# Reading a minibinder interface on a DUF4168 protein

A tyrosine stands out on the helical surface of the DUF4168 domain-containing protein from Desulfonatronospira, offering both a ring to pack against and a hydroxyl for hydrogen bonding. Our starting design, an 88-residue minibinder, meets it in both ways. Every structure and outcome here is computed, and none is measured.

Target: MQDSKNFMGSDIGESEMDKVAEAYKSIKSIKENVHKEMTALNDSDETLQKLEKAGEDMVRAVEQQGLDFETYNEAMEAVKTDDELRRSLNKRLQSSGEH

Starting binder: SKEEYEKVFEELLEDLVEIAKDLIPDFNEEDFRKVYLKRWRKVRESLSDEELEEFVPSEARKYHRLHLLWFFLGDVDKFFKRDFSSSD

Swaps are always in the binder. Each variant is built on, and compared with, the best design so far, called the template.

## L66F/D88N

Binder L66, in helix 3, rests on target G55, while terminal D88 has no lasting contact. Is there room for a ring?

The variant is predicted to bind better and becomes the template. F66 reaches target M58 as well as G55, and N88 stays free. The ring probably fills space beside the glycine, though neither swap is tested alone.

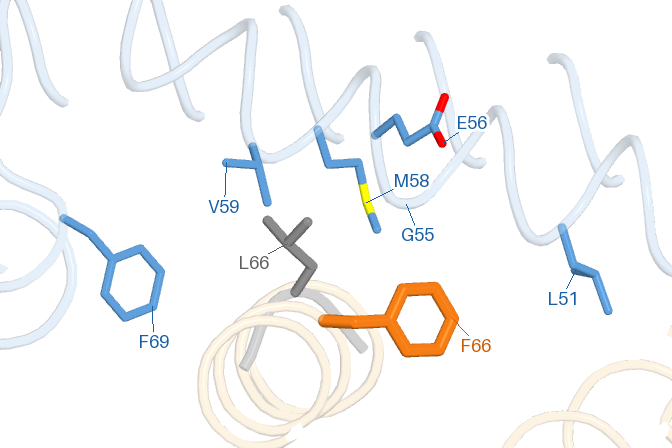
L66F near target G55 and M58, with the old side chain gray, the new one orange and target residues blue. Only one of the repeated predictions is pictured each time, with dashes for its possible hydrogen bonds; the discussion ignores those that don't recur across predictions.

## V35I/W70R

Binder V35, in helix 2, touches target S44 and D45. Binder W70 lies against target K31, V34 and M58. Can arginine replace tryptophan?

The calculation strongly disfavors this pair. I35 keeps its neighbors, but R70 finds no stable partner and the binder shifts. A charge likely suits this greasy patch poorly.

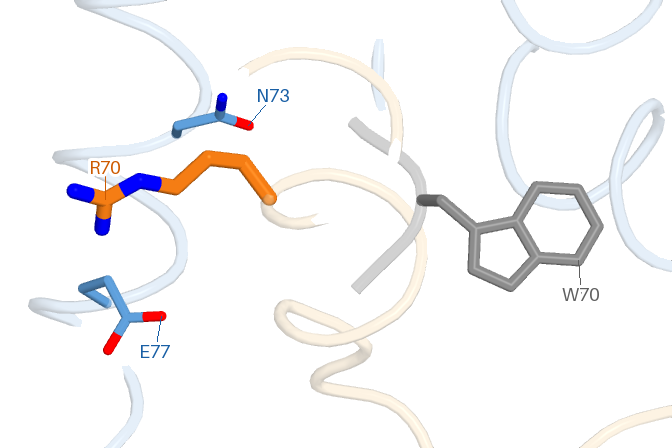
W70R with target N73 and E77, the old binder overlaid on the new pose.

## F32M/R39E

In helix 2, binder F32 covers target S44, T47 and L48, and binder R39 pairs with target D45 and E52. What follows from removing the ring and reversing the charge?

Binding is predicted to be far worse. No reliable pose emerges, so lost packing and repulsion between acids are only plausible explanations.

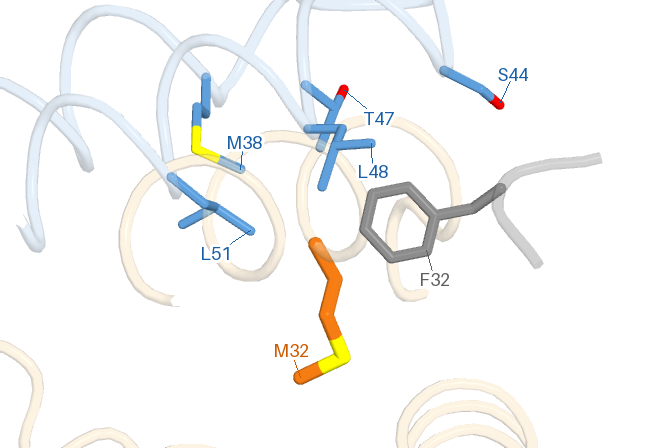
F32M laid onto the earlier pose, near target S44, T47 and L48.

## D31H/D83W

Binder D31 hydrogen-bonds to target S44, and binder D83 forms a salt bridge with target R86. Can rings stand in for these acids?

The swaps are computed to be highly unfavorable. The binder cannot be placed with confidence, and losing either polar link might be responsible.

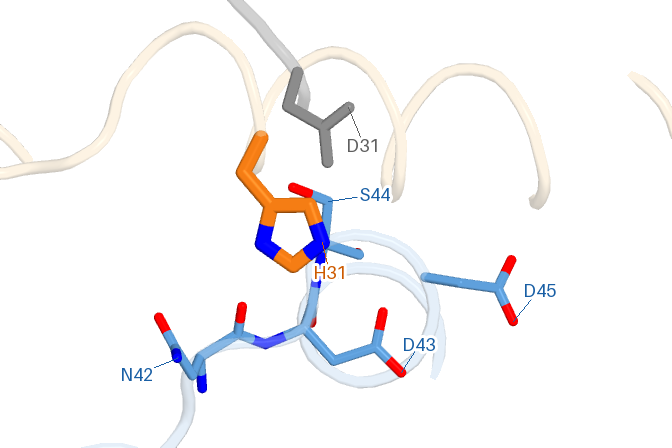
D31H laid onto the earlier pose, near target S44 and D45.

## V35R/V76M

Binder V35 sits by target S44 and D45, and binder V76 by target Y24 and M76. Do longer side chains help?

Predicted binding hardly changes, so the template stays. The new methionine adds target V79, while R35 gains a salt bridge to target D45 as binder R39 loses one, perhaps an even trade.

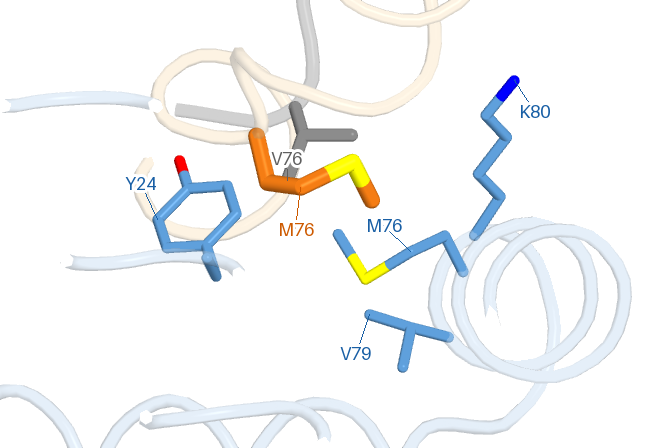
V76M beside target Y24, M76 and V79.

## D31N/L73M

Binder D31 bonds to target S44, while binder L73 leans on target Y24 and K31. Do such conservative swaps matter?

They are predicted to impair binding. N31 keeps the hydrogen bond, and M73 touches target Y24, I27 and K28. Binder R39 loses target D45, but that was tolerated before, so the contacts leave this result unexplained.

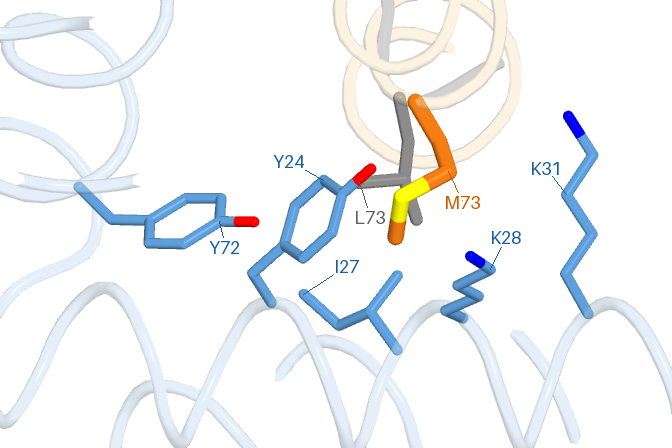
L73M among target Y24, I27, K28 and K31.

## E59K/R65K/F72E/L73Q

Along binder helix 3, E59 is free, R65 touches target V59 and F69, F72 grazes target E77 and K80, and L73 meets target Y24 and K31. How does a more polar helix fare?

The calculation favors it, and all four swaps enter the template. Q73 hydrogen-bonds to target Y24, and E72 rests on target M76, although near the like charge of E77. K65 keeps its position's contacts and K59 stays free. Glutamine may suit the tyrosine's hydroxyl, but no single swap can claim the gain.

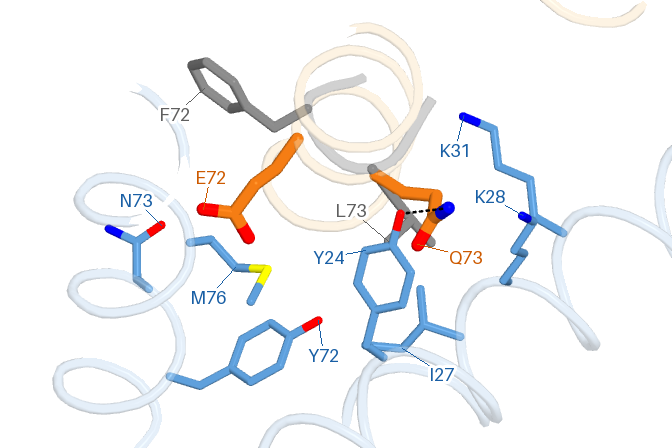
L73Q and F72E with target Y24, K28 and M76.

## K65M/W70G

Binder K65 lies on target V59 and F69. Binder W70 combines packing on target K31, V34 and M58 with a backbone hydrogen bond to K31. Is the backbone enough?

This pair is predicted to destabilize the complex greatly. G70 keeps only the hydrogen bond, M65 touches only target F69, and the pose moves. Losing the large ring is the likely main cost.

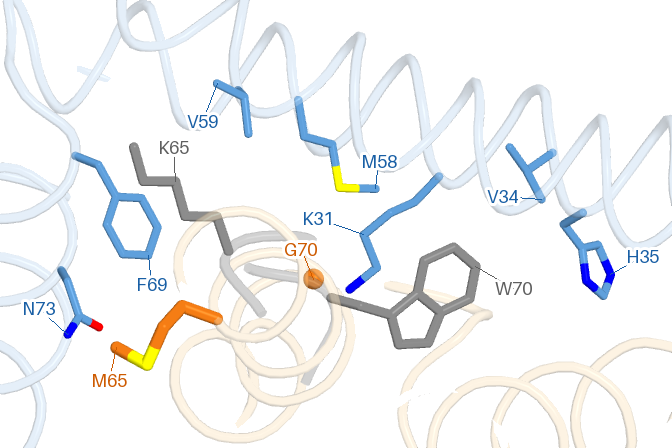
K65M and W70G with target K31, V34, M58 and F69.

## R39K/Q73L

Binder R39 bridges target D45 and E52, and binder Q73 bonds to target Y24. How much do these links count?

The computed effect is about neutral, and the template is kept. K39 merely touches target L48, and L73 skims target Y24, suggesting that these polar links are dispensable here.

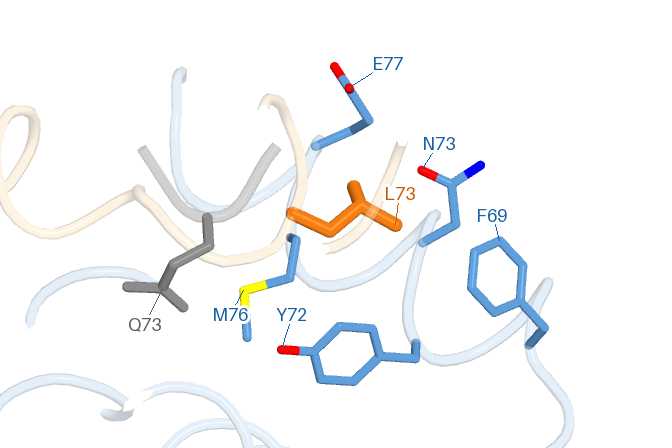
Q73L with target Y72, N73 and M76, the old binder overlaid on the new pose.

## R39K/Y63A/W70M/V76T

Binder R39 and Y63 both engage target E52, W70 covers target K31, V34 and M58, and V76 touches target Y24 and M76. Will lighter side chains and a threonine serve?

The variant is predicted to bind worse. K39 holds target E52, but A63 lets go. M70 misses target V34, and T76 leaves target Y24 while bonding to the backbone of target M76. Thinner packing probably outweighs that new bond.

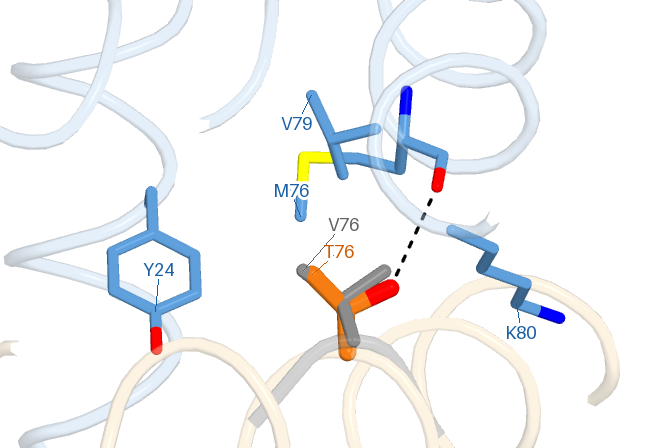
V76T near target Y24 and M76.

## F27L/Y36F

Binder F27 occupies a loop with no regular target contact, and binder Y36 presses on target L48. What does trimming them do?

It is predicted to improve binding, and both swaps join the template. L27 stays free and F36 keeps target L48, while binder L16, I19 and L23 gain contact with target L51. Helix 1 may settle more snugly, through either swap.

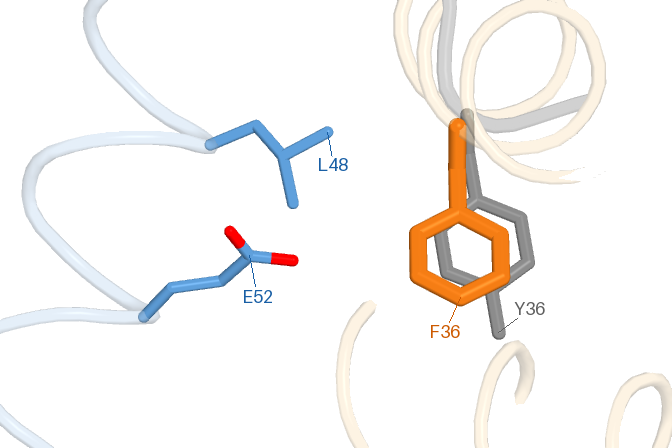
Y36F beside target L48 and E52.

## E18P/S86L

Neither binder E18, in helix 1, nor S86, in the tail, steadily touches the target. Will changing them register?

The calculation shows no clear preference, so neither is adopted. Both new residues remain off the interface, which may explain the tolerance, although proline generally strains helices.

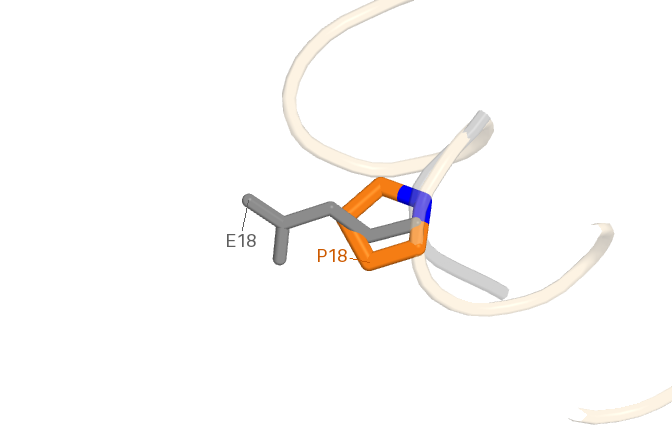
E18P, with no target residue close enough to draw.

## L23I/F32Y

Binder L23 nestles among target V34, H35, M38 and L51, and binder F32 meets target S44, T47 and L48. Do an isomer and an added hydroxyl fit?

They are predicted to impair binding severely. I23 loses target V34 and L51, Y32 loses target S44, and binder I19 and W70 also leave L51. This patch seems to demand precise shapes.

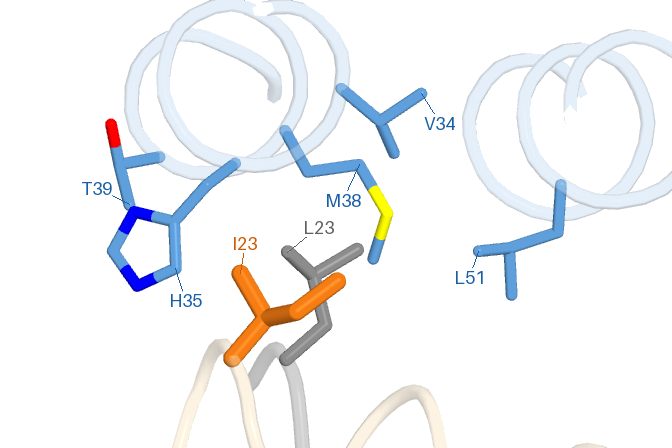
L23I among target V34, H35, M38 and L51.

## K65L/L69F

Binder K65 touches target V59 and F69, while binder L69 sits among target I27, M58, V59, V62, F69 and Y72. Is more hydrophobic bulk welcome?

The result is computed to be very unfavorable. L65 keeps the same partners, but the new phenylalanine loses target F69, and hydrogen bonds to target E52 and Y24 disappear. The ring may crowd a pocket that leucine already fills.

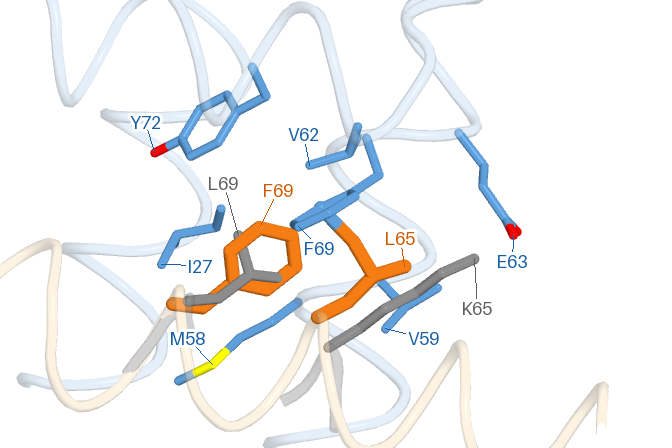
L69F and K65L with target M58, V59, F69 and Y72.

## K59Q/E72L

Binder K59 just brushes target E56, and binder E72 lies on target M76. Does removing their charges pay?

Predicted binding stays level, and the template stands. L72 spreads over target N73, M76 and E77, while binder Q73 loses its bond to target Y24. Position 72 appears permissive.

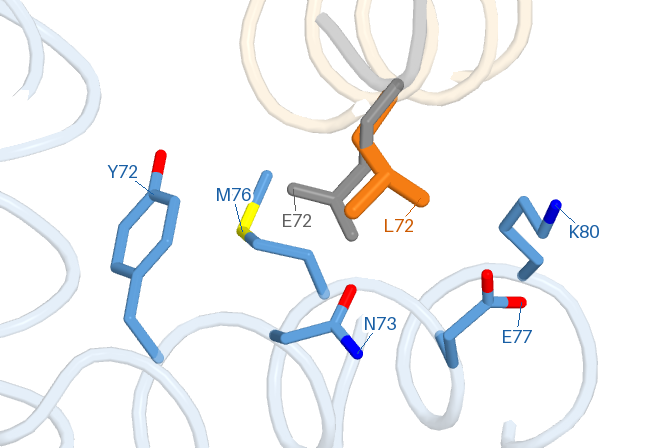
E72L near target N73, M76 and E77.

## I24Y/V35E/R39E/F80Q

Binder I24 touches target T47, V35 adjoins target D45, and R39 pairs with target E52. Binder F80 is surrounded by target Y24, V79, R86, L89, N90 and L93. Can polar replacements do these jobs?

The variant is predicted to bind far worse. The new tyrosine bonds to the backbone of target M38 and L41, but both glutamates approach target D45, and Q80 retains only target N90. Repulsion and a vacated pocket probably both contribute.

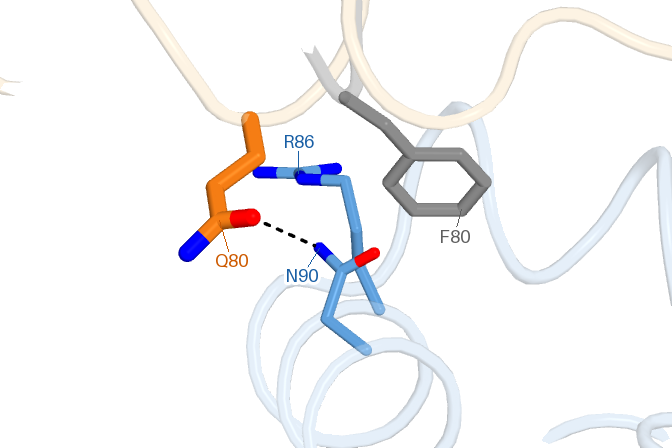
F80Q with target R86 and N90, the old binder overlaid on the new pose.

## F36L/L69W/F79Y/D83V

Binder F36 touches target L48, L69 fills the pocket by target M58, F79 rests on target K80, and D83 pairs with target R86. How does this redistribution of bulk fare?

It is strongly disfavored by the calculation. L36 and Y79 keep their partners and W69 adds a hydrogen bond to target N73, but V83 loses target R86. The missing salt bridge or crowding at position 69 may be to blame.

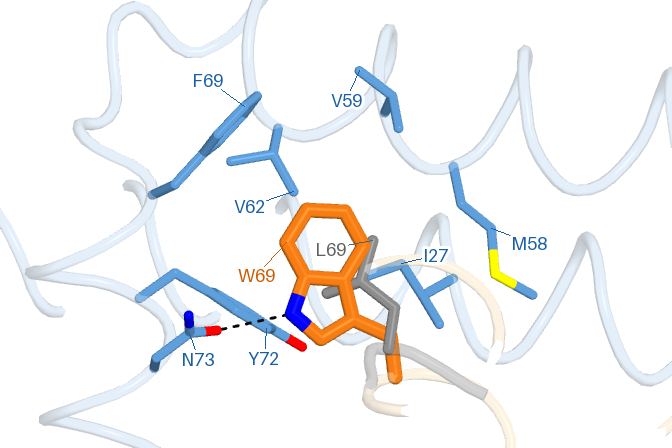
L69W among target M58, V62, Y72 and N73.

## What this target wants

The best design carries F27L/Y36F/E59K/R65K/L66F/F72E/L73Q/D88N. Its interface is modelled with confidence, and it is predicted to bind far better than the start.

Final binder: SKEEYEKVFEELLEDLVEIAKDLIPDLNEEDFRKVFLKRWRKVRESLSDEELEEFVPSKARKYHKFHLLWFEQGDVDKFFKRDFSSSN

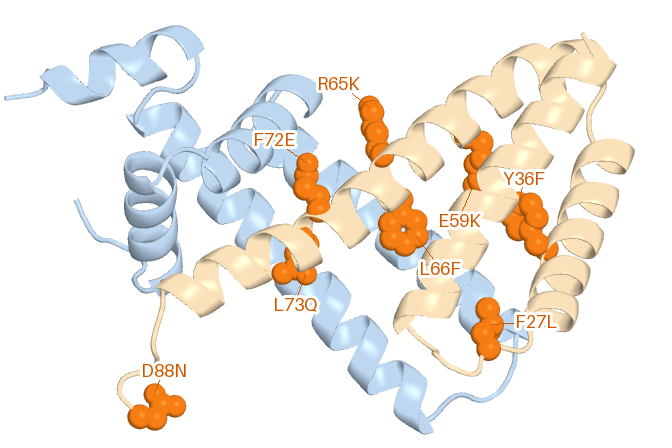
The final complex, with the target pale blue, the binder pale orange and side chains that differ from the start as orange spheres.

The predictions favor a hydrophobic face on binder helix 3: phenylalanine at 66 over target G55, leucine at 69, tryptophan at 70 against target V34 and M58, and phenylalanine at 80 beside target L89 and L93. Binder L23, F32 and F36 extend the packing around target L48 and L51.

At the rim, they favor keeping binder aspartates at 31 and 83 and a positive residue at 39, while 72 and 73 accept either polar or nonpolar side chains. They disfavor variants that shrink or charge position 70, put a ring at 69, make 80 polar, reshape 23 and 32, or bring acids toward target D45. Because the swaps always come in groups, each single-position preference remains an inference.